# Shaping a minibinder for a tRNA-binding domain

The target is the tRNA-binding domain of the phenylalanine--tRNA ligase beta subunit from Symbiobacterium thermophilum.

Target sequence: NPGVEGVVVGRVVAMERHPNADTLWVCQVDVGGGRVLQILTGAQNVTVGALVPAAVPGAKLPGGVTMGVKKLRGLDSHGMLCSEAELQVGDDADGILILPPEPGLEPGMDVA

Starting binder: MLRELIERLYFGEGADEFDLSKRKKLVKEALDEVEKSGEFSEKALELLRFIFSSFAPIAIPGVSEEEYEKMSRDEKVDAMVRHFKEILKAYERQ

Predicted structure:
């Protein structure tokens, strides 16, 4: 999609509840190339093993928006996990897009 | 009204609502109120809904993570307001 760069396939390899926020999950996300990033999400539909779209730091979104790192309740989030709405591939913004397993879909690949 | 939205949704009542579904509803309510003012275009409201609903971790040009974390609440709000104005201008021109 025009204006979207740096959103990659990530695999959630670990999750834990944020110690200071009831509905916030602390995810460890394999984004390929031997990199695992900590990304926080308020979505309740993510599970360990899931493939998700990850907008990593430096990712570009419409409007000149650049993803960075933000501290939420004392823990860093290195980018964010995306819904259909954020990727402009659908209207669902109530949960993270869970990518179905397809041949060749691997962490670090660009998400179209 | 942008400063008030940022204060409400990032530093005030909305700062603790991390459940994505509930946050989307809170953000919609806030933006519906602001829409009545006529201050923001439809494109601006579209982008603000996205940013606020996701708690998007937007990099502020010229401000490192370390610098931002050392800022007071008022300084953080000021920096966000300035940057969000730039983002909105760019988006509205597309």
């Amino acid at each position: 999609n025009p204006g979207v760069e740096g959103v990659v396939v990530g695999r959630v390899v670990a999750m834990e509840r944020h110690p200071n926020a009831d509905t916030l999950w602390v995810c460890q996300v394999d984004v390929g190339g031997g990199r695992v990033l900590q990304i926080l999400t308020g979505a309740q539909n993510v599970t360990v093993g899931a493939l998700v779209p990850a907008a990593v730091p430096g990712a570009k979104l419409p409007g000149g928006v650049t993803m960075g790192v933000k501290k939420l309740r004392g823990l860093d989030s290195h980018g964010m996990l995306c819904s259909e709405a954020e990727l402009q591939v659908g209207d669902d913004a109530d949960g993270i897009l869970i990518l179905p397993p397809e041949p060749g879909l691997e962490p670090g690949m660009d998400v179209a | 009204m942008l400063r008030e939205l940022i204060e409400r949704l990032y530093f005030g009542e909305g700062a603790d609502e991390f459940d994505l579904s509930k946050r989307k509803k809170l953000v919609k309510e806030a933006l519906d109120e602001v829409e009545k003012s006529g201050e923001f275009s439809e494109k601006a409201l579209e982008l603000l809904r996205f940013i606020f609903s996701s708690f998007a971790p937007i990099a502020i040009p010229g401000v490192s993570e370390e610098e931002y974390e050392k800022m007071s609440r008022d300084e953080k709000v000021d920096a966000m307001v300035r940057h969000f104005k730039e983002i909105l201008k760019a988006y509205e021109r597309q």

All structures and binding effects described here are computed predictions, not measurements.

## The central loop and its flanking helices

The first mutant changes the binder's Phe50 to Glu in helix 3, Pro57 to Leu in the central loop that follows, and Glu65 to Leu in helix 4. Predicted binding is far weaker. Phe50 had rested against target Leu61, Met80 and Glu86, and Pro57 against a patch including target Met67 and Met80. The mutant has no reliable placement. Burying an acid beside Glu86 could be costly, but the three changes cannot be separated.

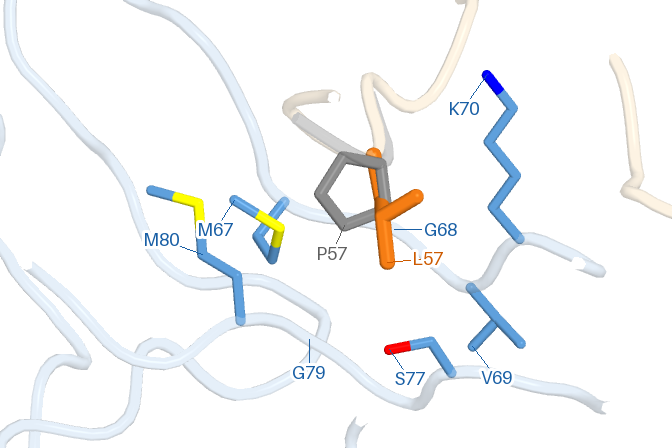
Pro57 to Leu near target Met67, Lys70 and Met80, with the old side chain gray, the new one orange and target residues blue. These views use one predicted model apiece and draw its polar contacts as dashes; the text goes by what most predictions agree on, which may be fewer bonds.

Changing the loop's Ile58 to Val leaves predicted affinity about the same. Both branched side chains touch target Val65, suggesting that isoleucine's extra carbon adds little. The starting design remains the incumbent, the best so far.

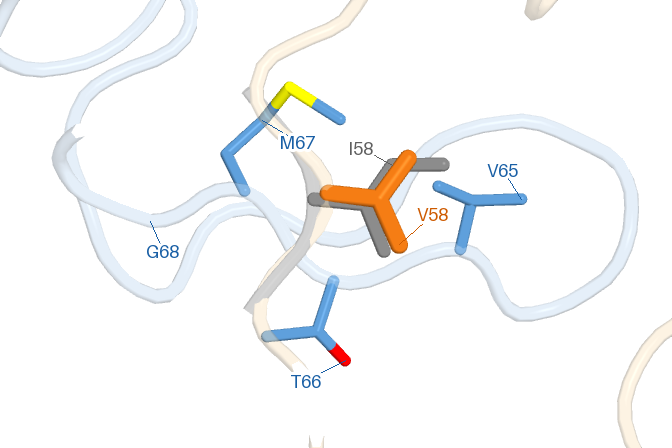
Ile58 to Val beside target Val65 and Thr66.

In helix 4, Glu69 to Asp also leaves computed binding level. A salt bridge replaces simple contact with target Lys71, without evident benefit, so Glu69 stays.

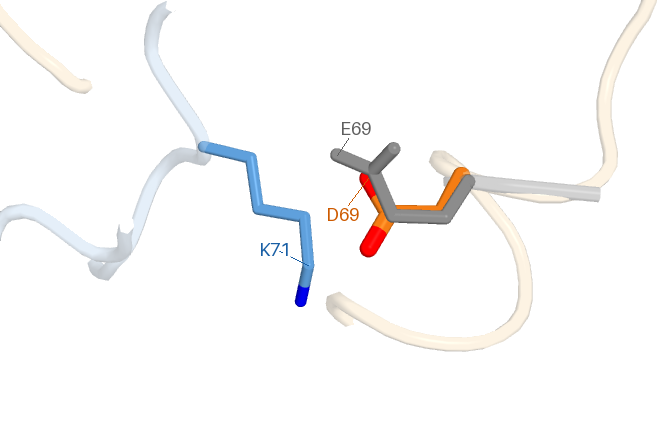
Glu69 to Asp beside target Lys71.

Back in the loop, Pro57 to Tyr comes out behind in the prediction. Proline nestles among target Met67, Lys70, Gly79 and Met80 and shares a backbone hydrogen bond with Gly68. Tyrosine loses that bond and only grazes the surface, perhaps because its ring is too large for the site.

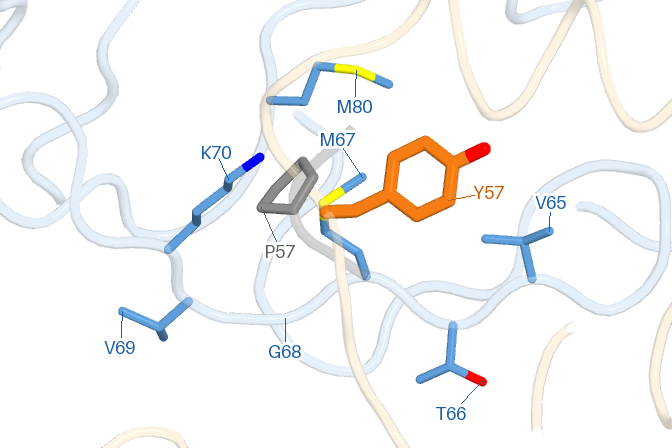
Pro57 to Tyr near target Met67, Gly68 and Lys70.

Pairing Leu20 to Pro in helix 2 with Glu65 to Tyr in helix 4 brings a predicted gain. Pro20 lies against target Gly42, Ala43 and Asp94, though leucine's backbone hydrogen bond to Gly42 is gone. Tyr65 keeps the contact with target Val69 and hydrogen-bonds to Asp76, where glutamate had put like charges together. Relieving that repulsion plausibly helps, but neither change is tested alone. Both enter the incumbent.

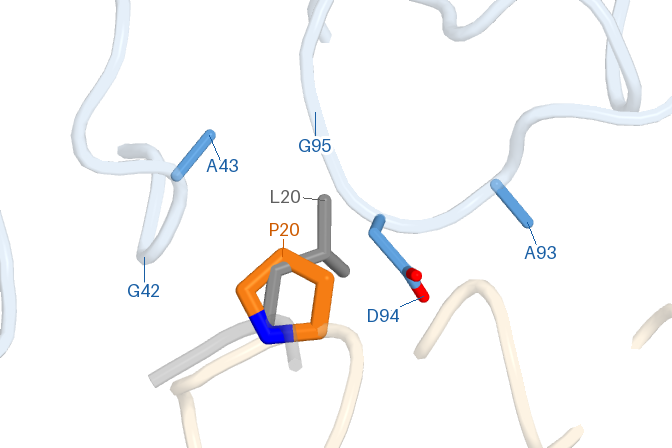
Leu20 to Pro near target Gly42, Ala43 and Asp94.

## Around the target's Val65

With the loop change Ile58 to Lys, computed binding goes down sharply. Isoleucine had covered target Val65, and the mutant cannot be placed with confidence. Since valine serves equally well at position 58, the likely problem is a charge on a nonpolar surface.

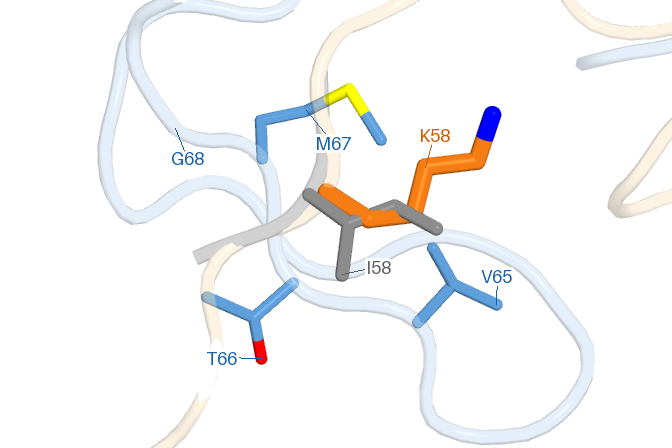
Ile58 to Lys near target Val65 and Met67.

Nearby in the loop, Ala56 to Met makes predicted binding stronger. Alanine scarcely reaches the target, whereas methionine extends to its Leu61, Val65, Met67 and Met80. A long, flexible, nonpolar side chain seems to fill space that was empty. Met56 is carried forward.

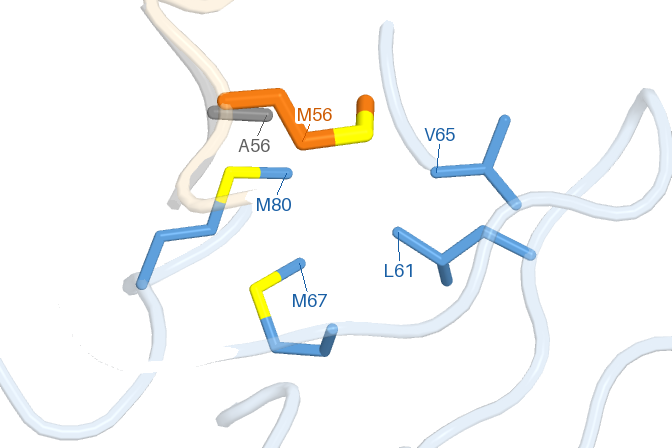
Ala56 to Met among target Leu61, Val65, Met67 and Met80.

Ile51 to Gln, in helix 3, produces a large predicted loss. Glutamine still touches target Val65 and adds a hydrogen bond to the backbone of Pro62. However, binder Tyr10 and Phe55 lose target Lys70, and binder Ser54 loses target Met80. A new hydrogen bond may be poor compensation for disturbing the surrounding fit.

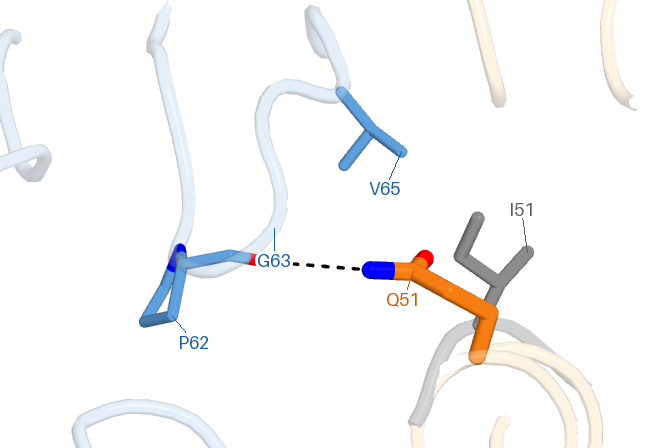
Ile51 to Gln near target Pro62, Gly63 and Val65.

## The target's lysines and the Glu86 helix

Predicted affinity is lower when helix 4's Glu69 changes to Trp. In the incumbent, glutamate both touches target Lys71 and forms a salt bridge with it, while tryptophan keeps only the contact. Together with the tolerated aspartate, this suggests that negative charge matters more than bulk here.

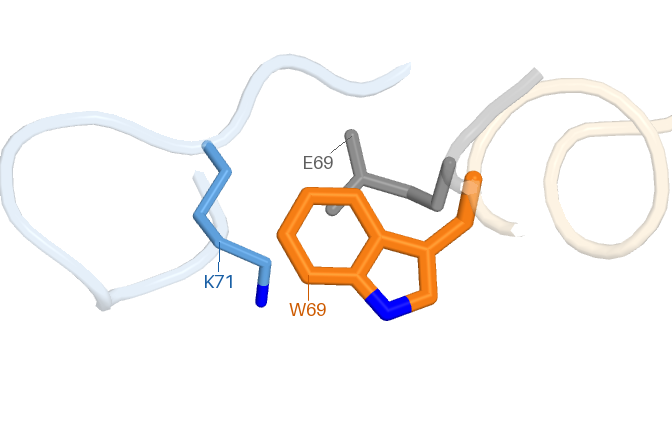
Glu69 to Trp beside target Lys71.

At the start of the central loop, Phe55 to Arg weakens predicted binding. Phenylalanine leans on target Lys70 and Leu72. Arginine gives up Leu72 and brings a positive charge close to Lys70, which probably repels it. Binder Met56 also loses target Val65.

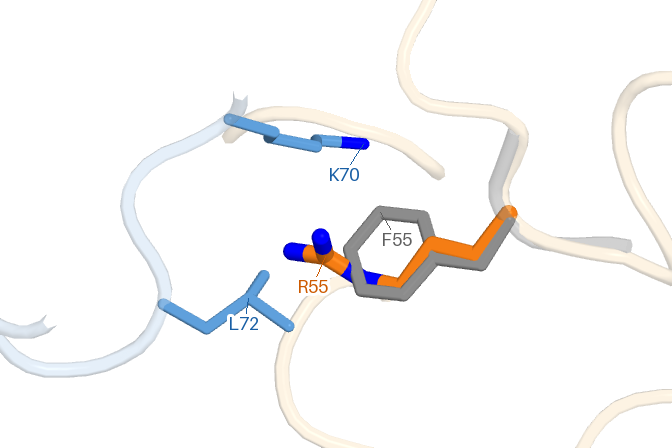
Phe55 to Arg beside target Lys70 and Leu72.

A mutant combining Tyr10 to Trp in helix 1 with Ser54 to Phe in helix 3 falls behind in the prediction. Either ring at position 10 touches target Lys70. Phe54 reaches target Ala85 and Ala93, but sacrifices serine's hydrogen bond to Glu86 and its contact with Met80. Binder Met56 also loses target Val65 and Met67. Crowding at position 54 is a possible cause, though Trp10 may contribute.

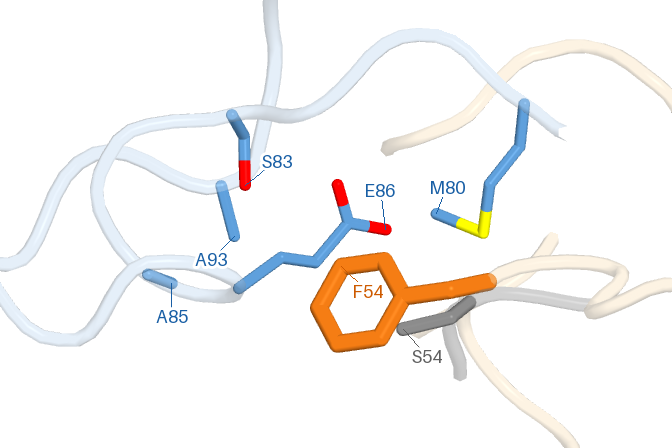
Ser54 to Phe near target Met80, Ala85, Glu86 and Ala93.

Leu47 to Val in helix 3, together with Phe55 to Val and Met56 to Tyr in the loop, gives far lower predicted affinity. The original residues met target Gly63, the Lys70 and Leu72 pair, and the patch around Met67, respectively. No trustworthy arrangement emerges for the mutant, so the loss cannot be traced to one change.

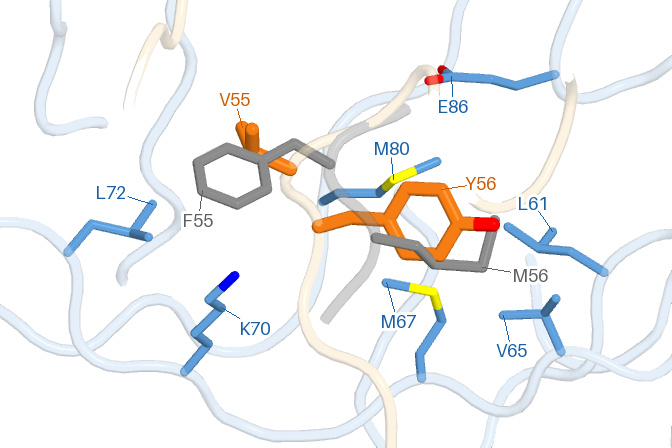
Met56 to Tyr and Phe55 to Val near target Met67, Lys70, Leu72 and Met80.

Computed binding holds roughly steady with Tyr65 to Phe in helix 4. The ring still meets target Val69 and Asp76 and now touches Lys70. The hydrogen bond to Asp76 disappears, as does binder Glu69's salt bridge to target Lys71. The hydroxyl appears dispensable, but the incumbent keeps Tyr65.

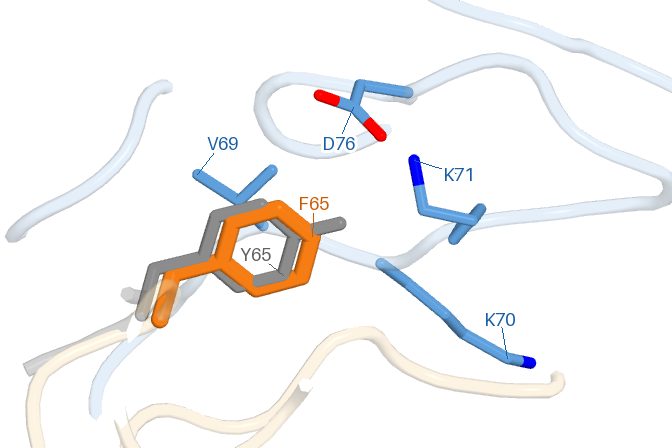
Tyr65 to Phe near target Val69, Lys70 and Asp76.

Adding a hydroxyl in the loop, Phe55 to Tyr, is a predicted loss. Both rings sit against target Lys70 and Leu72, so the contacts do not explain the difference.

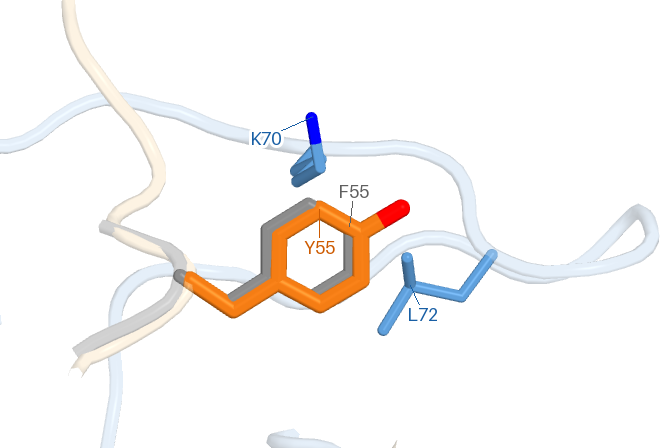
Phe55 to Tyr beside target Lys70 and Leu72.

## The target's Asp94 loop

In helix 2, Lys24 to Arg comes out ahead in the prediction. Arginine preserves the salt bridge with target Asp94, and also touches Ala93 and hydrogen-bonds to its backbone. Its broad guanidinium group probably lets it serve both neighbours at once. Arg24 joins the incumbent.

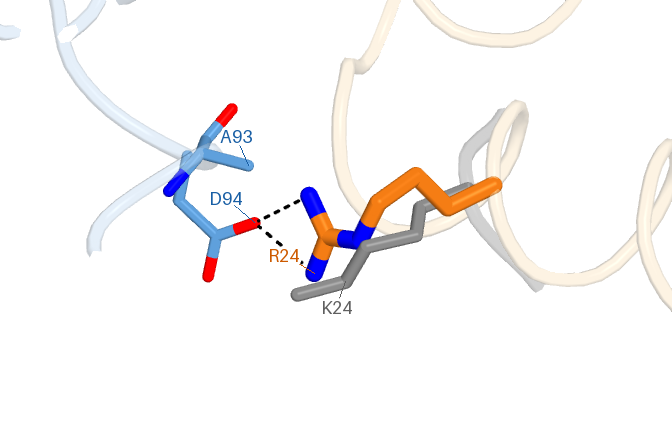
Lys24 to Arg beside target Ala93 and Asp94.

## Along the target's Thr66 to Lys70 stretch

Predicted binding is much weaker when Ile51 to Met in helix 3 accompanies Met56 to Phe and Ala59 to Pro in the loop. The incumbent uses these positions to cover the nonpolar patch around target Val65 and to pair backbones with Thr66. The mutant's position on the target is uncertain. Proline lacks a backbone NH and could disrupt Ala59's pairing, although the other changes may also spoil the fit.

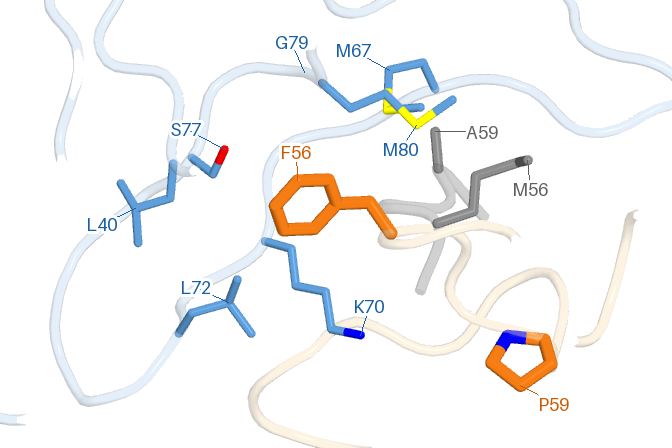
Met56 to Phe and Ala59 to Pro with target Met67, Lys70 and Met80.

With the loop changes Pro57 to Asn and Ala59 to Arg, computed binding goes down. The backbone bonds to target Gly68 and Thr66 survive, and asparagine adds hydrogen bonds to the backbones of target Ser77 and Gly79. Yet it loses proline's contact with target Val69 and Met80, while binder Tyr10, Ser54 and Phe55 also shed contacts. Poorer packing at position 57 is plausible, though Arg59 cannot be excluded.

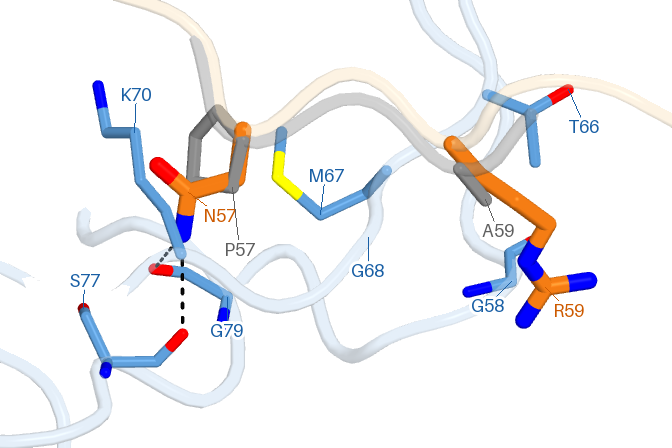
Pro57 to Asn and Ala59 to Arg near target Thr66, Gly68, Ser77 and Gly79.

Pro57 to Leu on its own lowers predicted affinity. Leucine retains the backbone bond to target Gly68 but otherwise rests only on Lys70, and binder Tyr10, Ser54 and Phe55 again lose contacts. Being nonpolar is apparently not enough: proline's compact ring may both fit the site and hold the loop in shape.

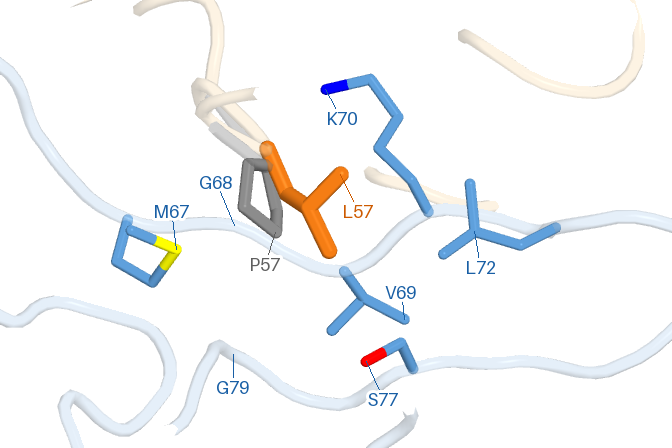
Pro57 to Leu near target Met67, Gly68 and Lys70.

Combining Phe50 to Tyr in helix 3, Phe55 to Asn in the loop and Ile87 to Leu in helix 5 raises predicted affinity. Tyr50 keeps the incumbent's contacts with target Pro62 and Glu86 and adds a hydrogen bond to the Glu86 backbone. Asn55 trades contact with target Lys70 and Leu72 for a hydrogen bond to Lys70. Leu87 reaches target Gly64 as well as Val65. No single change can claim the gain, and all three are kept.

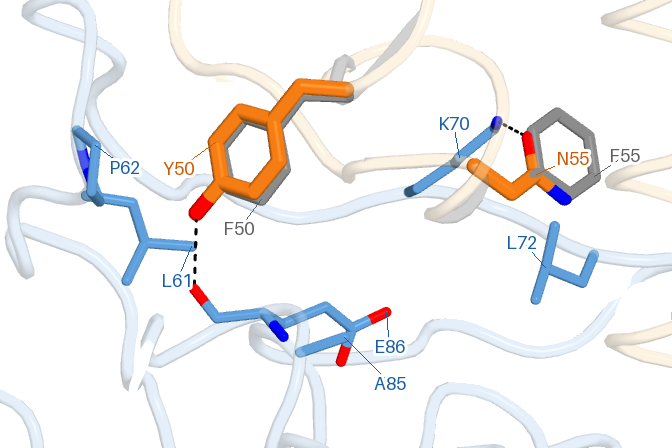
Phe50 to Tyr and Phe55 to Asn near target Pro62, Lys70 and Glu86.

## The whole interface

That mutant is the best overall, with predicted binding far stronger than at the start. It carries Leu20 to Pro, Lys24 to Arg, Phe50 to Tyr, Phe55 to Asn, Ala56 to Met, Glu65 to Tyr and Ile87 to Leu.

Final binder: MLRELIERLYFGEGADEFDPSKRRKLVKEALDEVEKSGEFSEKALELLRYIFSSNMPIAIPGVSYEEYEKMSRDEKVDAMVRHFKELLKAYERQ

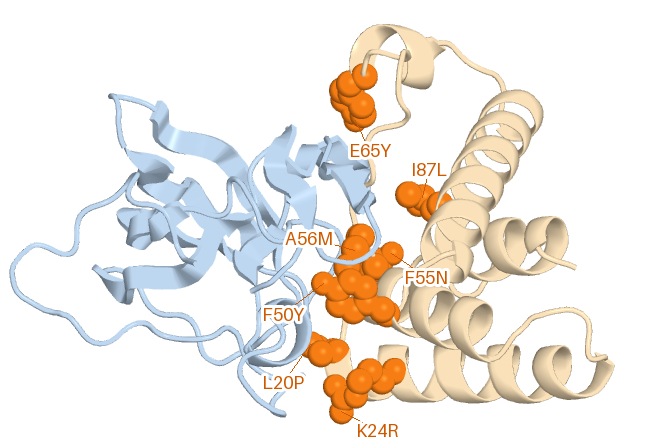
The final complex, with the target pale blue, the binder pale orange and side chains that differ from the start as orange spheres.

The predictions favor a binder loop that pairs its backbone with target Thr66 and Gly68 while covering the nonpolar surface of Leu61, Val65, Met67 and Met80. On the binder, that means methionine at 56, proline at 57 and branched nonpolar side chains at 51 and 58.

Around this core, they favor arginine at 24 for target Ala93 and Asp94, an aromatic ring at 65 near target Asp76, and an acid at 69 facing target Lys71. Binder Ser54 appears to suit target Glu86. Binder Pro20, Tyr50, Asn55 and Leu87 are supported only in combination with other changes.

They disfavor replacing binder Pro57, placing glutamine or lysine against target Val65, using arginine or tyrosine at 55, and possibly adding bulk at 54. New hydrogen bonds accompany predicted gains here when the surrounding packing largely survives.